# Fitting a minibinder to a tea plant protein

The target is a pectinesterase inhibitor domain-containing protein from tea, Camellia sinensis.

Target sequence: MTRIVLLFVLFSLNYHSHADLIADTCQKSEYPDLCNSTLRSDPRSAKADATGLARIMLEAALIKASTTFNQVKKLLSKTTDPVLKEYLTTCTDLYESIVEEIPKAIQNVGSDNNEAIHQGDSAMTNADTCEGIFSEEPNKRKSPFTANNIAVQHLVAIAEDILASLG

Starting minibinder, 73 residues long: DSDDDSDLDDFDDDDLAEIILDLLRIAGPDVVYLFLAQQVDPKIWEPILAAVKKRNPEAAEVVKQVIQEIEAQ

Computed backbone of the complex, before any changes:
């Protein structure tokens, strides 16, 4: 019993030491719960430094953006409402830009963090624009992608928070 | 109100193959590894691989290697 408790404590201390980097990183983030769930679900986070954590966040954002891009294209192909079709065509173009920008940001992580942040800002603006067009007068529609648009923005924002903290 | 509220519920094997080909082209096999391991039911990996092969046989070899790496874990 005593040795098992000691092994539990030593195991917890090791996880707490690296989880302190994840916990420290995420508590400074605008979205600490999403930061924690994303990083802790990726086994590469256990060995990553802060630059690696930012890269992991951008890769999660890329996956979300790529699935959203394909969801938008699929809905567009089924849509007959001309207003919704126009909005989905715009979102298709915006998400095409997002899935091109995030890999550029990933390439700049570590070598040019300010450029990575700039590219992330552009991706976030494009997701926000896709969300916002559905609310424009006079032809409002309910956005089918609110959760997706928010997730892309929040994942990129977390990555940018990490990169900005590295100075 | 079923248990099918995953982001991927509306996608068939052809849709998922297109996403995989996009991820492979844009970001490479490590991101495809993450996508398959975390978000795609292992039971549909072989049908997805067949759909990838139909579109791009060279990419299918890379995806096959990624699947083998996941299964070796």
């Amino acid at each position: 019993m005593t040795r098992i408790v000691l092994l539990f404590v030593l195991f917890s201390l090791n996880y707490h030491s690296h989880a302190d980097l994840i916990a420290d990183t995420c508590q400074k983030s605008e979205y600490p719960d999403l930061c924690n769930s994303t990083l802790r679900s990726d086994p590469r986070s256990a060995k990553a430094d802060a630059t690696g954590l930012a890269r992991i966040m951008l890769e999660a954002a890329l996956i979300k953006a790529s699935t959203t891009f394909n969801q938008v294209k699929k809905l567009l192909s089924k849509t007959t409402d001309p207003v919704l079709k126009e909005y989905l065509t715009t979102c298709t173009d915006l998400y095409e830009s997002i899935v091109e920008e995030i890999p550029k940001a990933i390439q700049n992580v570590g070598s040019d963090n300010n450029e990575a942040i700039h590219q992330g800002d552009s991706a976030m603006t494009n997701a926000d624009t896709c969300e916002g067009i559905f609310s424009e007068e006079p032809n409002k529609r309910k956005s089918p992608f609110t959760a997706n648009n928010i997730a892309v923005q929040h994942l990129v924002a977390i990555a940018e928070d990490i990169l900005a903290s590295l100075g | 109100d079923s248990d099918d509220d995953s982001d991927l519920d509306d996608f068939d094997d052809d849709d998922l193959a297109e996403i995989i080909l996009d991820l492979l082209r844009i970001a490479g096999p490590d991101v495809v590894y993450l996508f398959l391991a975390q978000q795609v039911d292992p039971k549909i990996w072989e049908p997805i691989l067949a759909a990838v092969k139909k579109r791009n046989p060279e990419a299918a070899e890379v995806v096959k290697q990624v699947i083998q790496e996941i299964e070796a874990q």

The site is a helical surface, where the target's hydrophobic Leu62 and Ile63 lead past Ser66, Thr67, Asn70 and Gln71 to the positively charged Lys73 and Lys74. The binder covers it with a loop and two helices.

All structures and binding changes here are computed predictions, not measurements. Each binder mutant is compared with the parent sequence, meaning the best design so far.

## The first helix and the loop before it

If we make Glu18Lys, do we lose affinity? No, predicted affinity is kept. In the binder's first helix, Glu18 forms a salt bridge with target Lys73, whereas lysine only grazes target Asn70. That bridge seems dispensable, and the parent sequence stays.

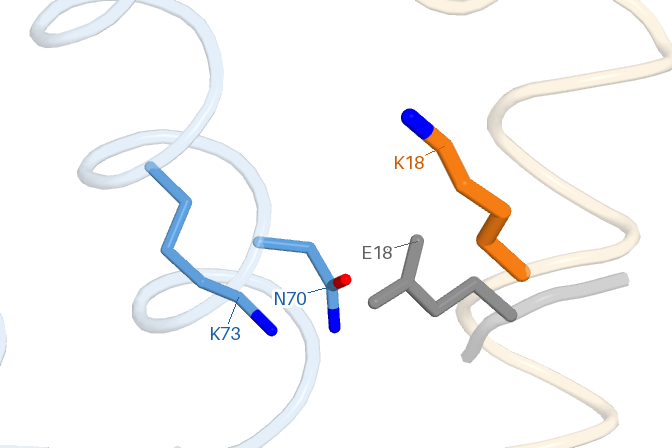
Glu18Lys near target Asn70 and Lys73, with the old side chain gray, the new one orange and target residues blue. In every panel, a dashed line is a polar contact in that particular model; the text follows the consensus of the predictions, so the two can differ.

Does Phe11His make the association less stable? Yes, the modelled association weakens. The binder's loop residue Phe11 rests against target Asn70, Gln71 and Lys74, but the smaller, more polar histidine hardly reaches Lys74. Nearby backbone hydrogen bonds to the target also disappear, suggesting that a hydrophobic side chain steadies this loop. We keep Phe11.

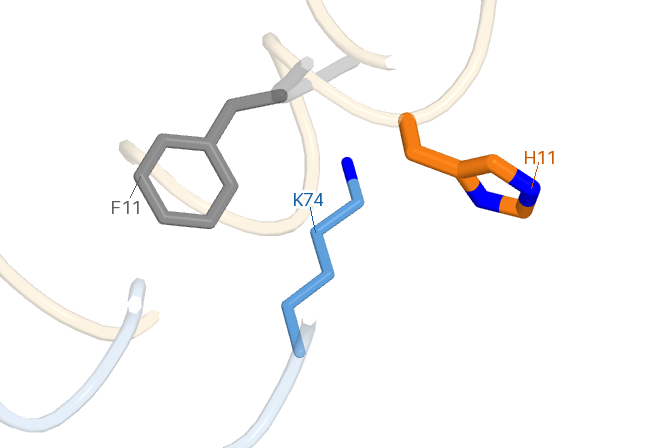
Phe11His beside target Lys74, with the old binder overlaid on the new pose.

Does the binder bind better with Leu23Ser? No, it is predicted to bind far worse. Leu23, on the first helix, sits against target Ile63 and Ser66, while the mutant cannot be placed reliably. Serine is probably too small and polar to cover that patch, so leucine stays.

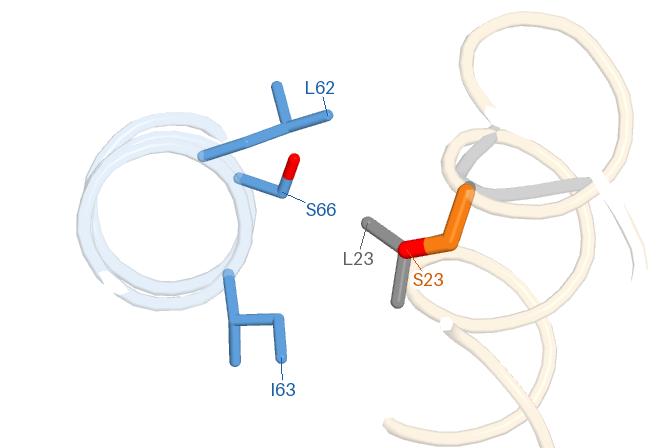
Leu23Ser with target Leu62, Ile63 and Ser66.

Which direction does binding move with Phe11Leu and Ile19Leu? Predicted binding stays flat. The binder's Leu11 still meets target Asn70 and Gln71, while Leu19 in the first helix keeps target Thr67 and trades Asn70 for Ser66. Both mutations preserve hydrophobic character, which may explain the tolerance. Neither is carried forward.

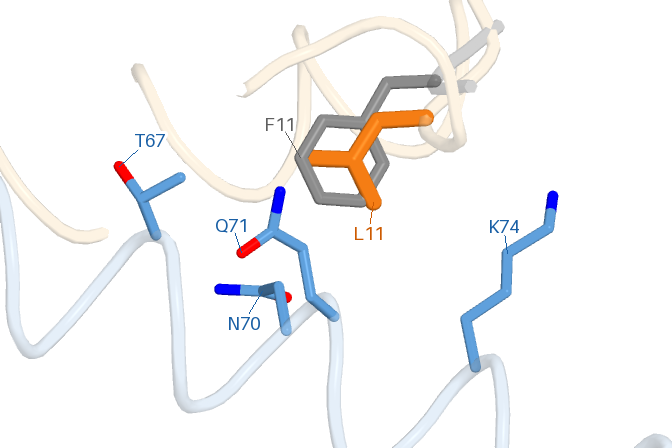
Phe11Leu among target Thr67, Asn70, Gln71 and Lys74.

## Where the two helices meet the target

Is Val31Ser beneficial, detrimental or neutral? Strongly beneficial, according to the prediction. Val31, in the second helix, lies against target Glu59 and Ile63, whereas serine only brushes target Leu62 and Pro103. The binder shifts: its Asp22 reaches target Phe69, its Glu18 hydrogen-bonds to target Asn70, and its Phe11 gains target Thr67, although some loop contacts are lost.

Serine does little directly, so the likely benefit is that its smaller size lets the binder settle differently. This mutant becomes the parent sequence.

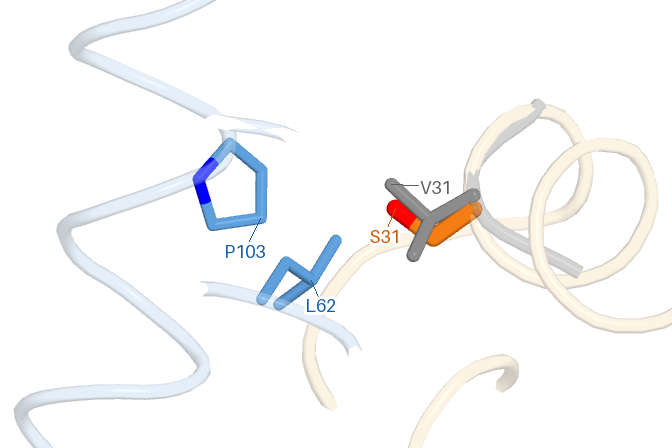
Val31Ser near target Leu62 and Pro103, with the old binder overlaid on the new pose.

Do Ile26Leu and Gln38Asn improve binding? No, computed binding is far worse. In the parent sequence, Ile26 on the first helix nestles among target Phe69, Glu96, Val99 and Glu100, and Gln38 on the second meets target Arg44. The mutant has no dependable pose. Altered branching at 26 or shorter reach at 38 could be responsible, and both mutations are dropped.

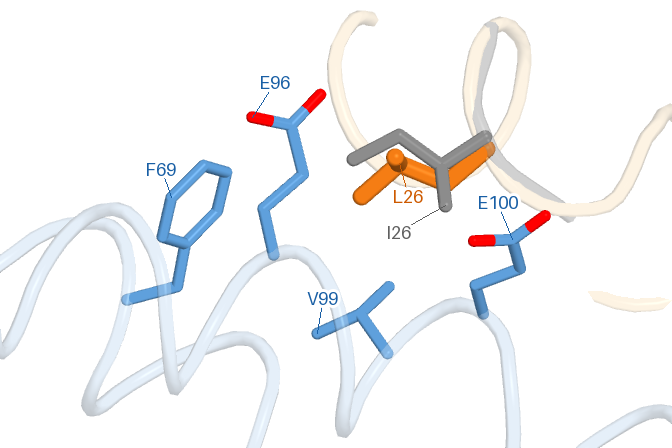
Ile26Leu overlaid on the earlier pose, with target Phe69, Glu96, Val99 and Glu100.

If we make Asp4Tyr and Leu23Val, do we lose affinity? Yes, predicted affinity falls sharply, and the binder's placement becomes uncertain. Its loop residue Asp4 only skims target Gln71, while its Leu23 presses on target Ser66. A valine too short for that job would fit the Leu23Ser result, though the tyrosine may also matter. Neither is kept.

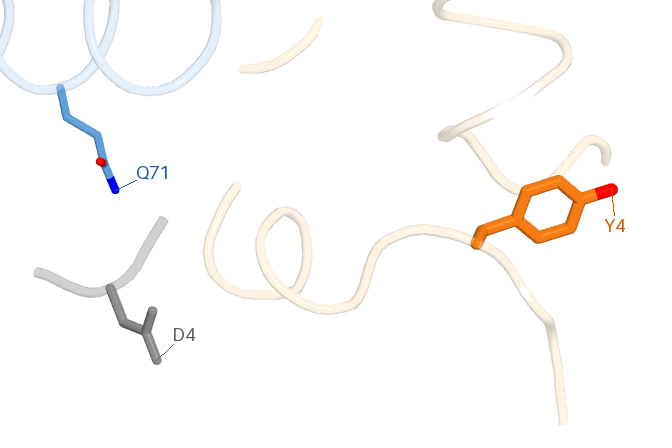
Asp4Tyr overlaid on the earlier pose, near target Gln71.

Does Ile26Arg make the association less stable? Yes, it is less stable in the model. Of isoleucine's target partners, arginine retains only Val99, and the binder shifts, giving up contacts gained with Val31Ser. Target Glu96 and Glu100 might look inviting for a positive charge, but compact hydrophobic packing appears to matter more. Ile26 stays.

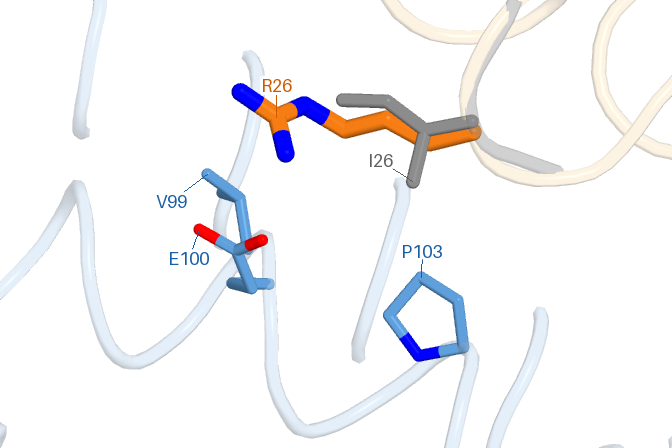
Ile26Arg with target Val99, Glu100 and Pro103, the old binder overlaid on the new pose.

## The loops and the second helix

Does the binder bind better with Asp5Asn? No, predicted binding is about the same. Neither side chain makes lasting contact with the target from this loop position, so its charge probably matters little. The parent sequence is unchanged.

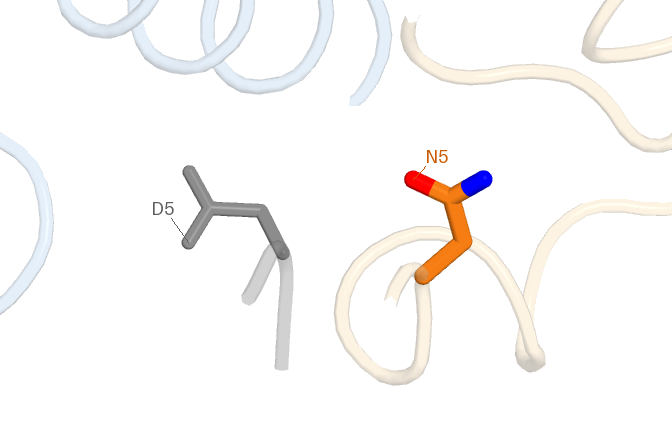
Asp5Asn, with the old binder overlaid on the new pose and no target residue close enough to draw.

Which way does binding move with Asp4Asn and Phe35Trp? Steeply downward, in the prediction. Binder Asp4 has only glancing contact with target Gln71, while Phe35 in the second helix leans on target Ile63. No convincing pose emerges for the mutant. Tryptophan may be too bulky, but the two effects cannot be separated, and we discard both mutations.

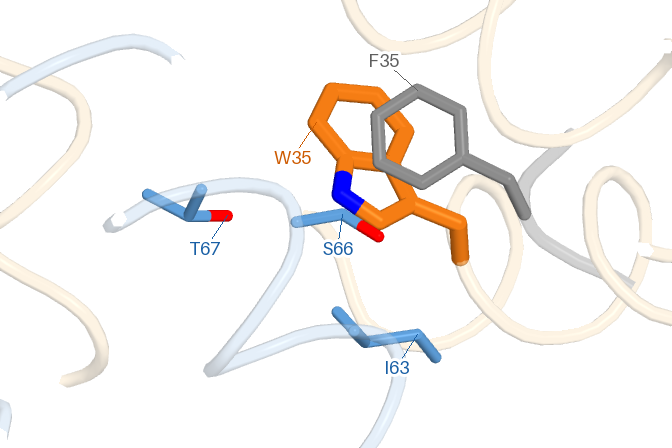
Phe35Trp beside target Ile63, Ser66 and Thr67.

Is the pair Asp9Ala and Gln39Leu beneficial, detrimental or neutral? Beneficial, by a large predicted margin. Both positions lie in binder loops. Residue 9 has no steady target partner before or after, and residue 39 loses its contact with target Ile63. Elsewhere, binder Ser31 now sits against target Pro103, and binder Leu34 against target Leu62 and Ile106.

The second helix may be better seated, but the mutated residues' own contacts do not explain the gain, and neither can take sole credit. Both enter the parent sequence.

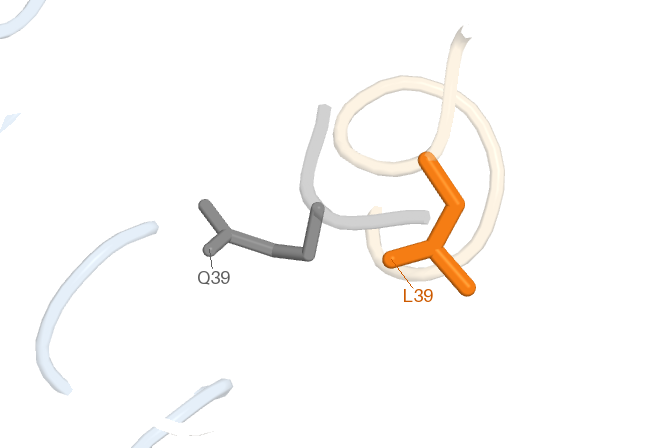
Gln39Leu, with the old binder overlaid on the new pose and no target residue near enough to show.

Do Asp3Ala and Ser31Val make the binder bind better? No, it is expected to bind far worse. Loop position 3 has no steady target contact either way. Valine returns to target Glu59 and Ile63, the pose shifts, and binder Asp22 leaves target Phe69. This mirrors Val31Ser alone, making position 31 the likelier cause. The parent sequence stands.

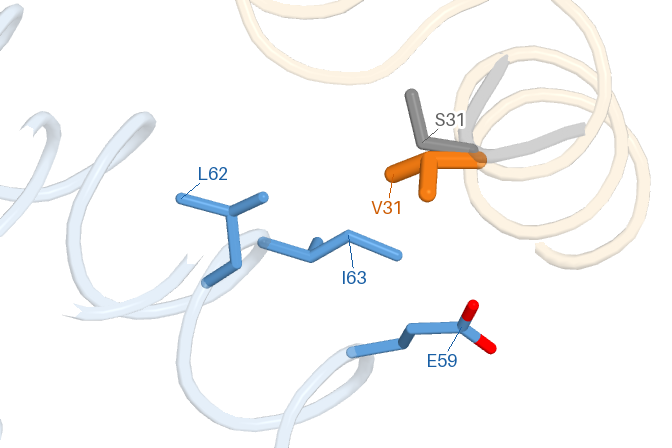
Ser31Val with target Glu59, Leu62 and Ile63, the old binder overlaid on the new pose.

## Along the loop and first helix

If we make Asp10Gly and Ile26Arg, do we lose affinity? Yes, modelled affinity drops a long way. In the loop, Gly10 gains a backbone hydrogen bond to target Lys74, where aspartate had no steady partner. Arg26 again keeps only target Val99, and the binder moves. The new bond evidently cannot compensate, and the pair is set aside.

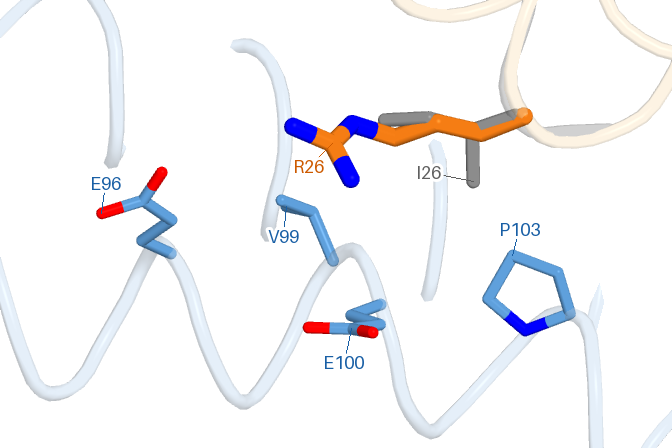
Ile26Arg near target Glu96, Val99, Glu100 and Pro103, with the old binder overlaid on the new pose.

Do Phe11Leu and Ile26Arg make the association less stable? Yes, predicted stability is much lower. Binder Leu11 only grazes target Thr67 and Gln71, where phenylalanine sat firmly, and binder Arg26 holds just target Val99 in a shifted pose. Lost packing at either position could contribute, and neither mutation is retained.

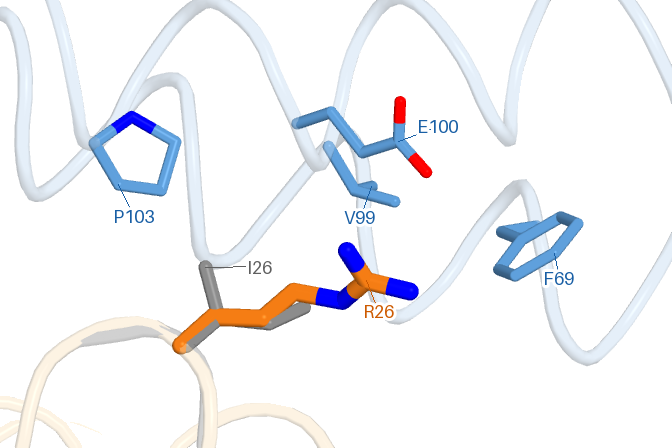
Ile26Arg near target Phe69, Val99, Glu100 and Pro103, with the old binder overlaid on the new pose.

Does the current parent sequence bind better with Ile26Arg alone? No, it is computed to bind far worse. Position 26 loses target Phe69, Glu96 and Glu100, and as the pose shifts, binder Glu18 loses its salt bridge to target Lys74. Arginine is thus enough for a large loss without either loop mutation. We keep isoleucine.

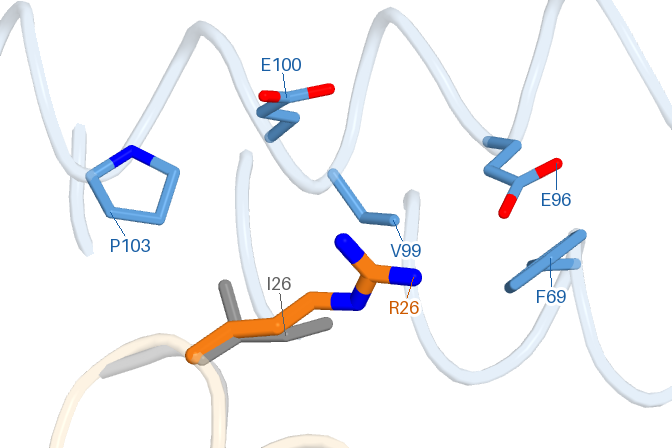
Ile26Arg among target Phe69, Glu96, Val99, Glu100 and Pro103, with the old binder overlaid on the new pose.

Which direction does binding move with Leu16Ile? Nowhere much; the prediction stays level. Although position 16 is in the first helix, neither side chain engages the target steadily, which probably explains the result. Leu16 remains.

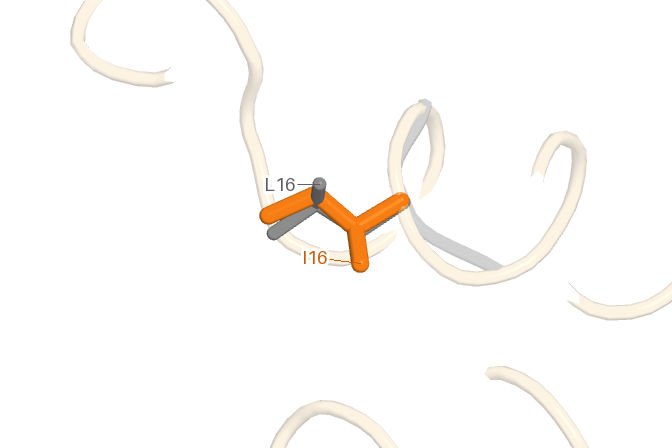
Leu16Ile, with no target residue close enough to draw.

## The whole interface

The best design carries Asp9Ala, Val31Ser and Gln39Leu. It is predicted to bind far better than the starting design, with a confidently modelled interface.

Final sequence: DSDDDSDLADFDDDDLAEIILDLLRIAGPDSVYLFLAQLVDPKIWEPILAAVKKRNPEAAEVVKQVIQEIEAQ

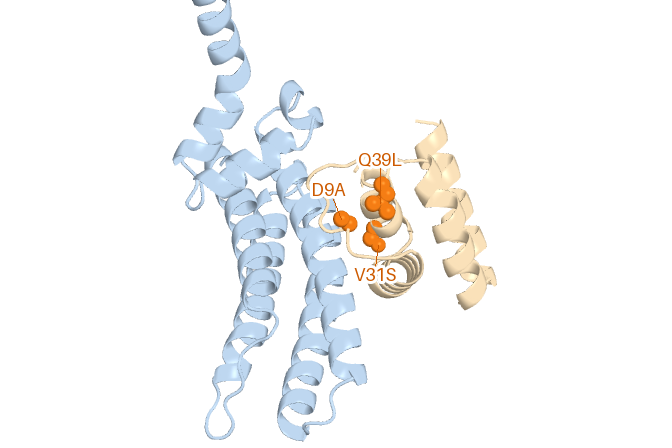
The final complex, with the target pale blue, the binder pale orange and side chains that differ from the start as orange spheres.

The predictions favor well-fitted hydrophobic side chains at the centre: binder Ile26 against target Phe69, Glu96, Val99 and Glu100, and binder Leu23 against target Ser66. Binder Phe35 covers target Ile63, though it is never tested alone. At binder position 31, small serine is preferred to valine, apparently allowing a pose in which binder Leu34 can reach target Leu62 and Ile106.

Toward the site's polar end, binder positions 11 and 19 suit hydrophobic residues, with leucines tolerated together in the starting design. Acidic binder residues pair with the target's lysines, although reversing the charge at 18 makes little predicted difference at the start. Ala9 and Leu39 are favored as a pair.

The predictions argue against arginine at 26, serine at 23, valine at 31 and histidine at 11. Leucine at 26, valine at 23 and tryptophan at 35 also deserve caution, though each appears only alongside another mutation.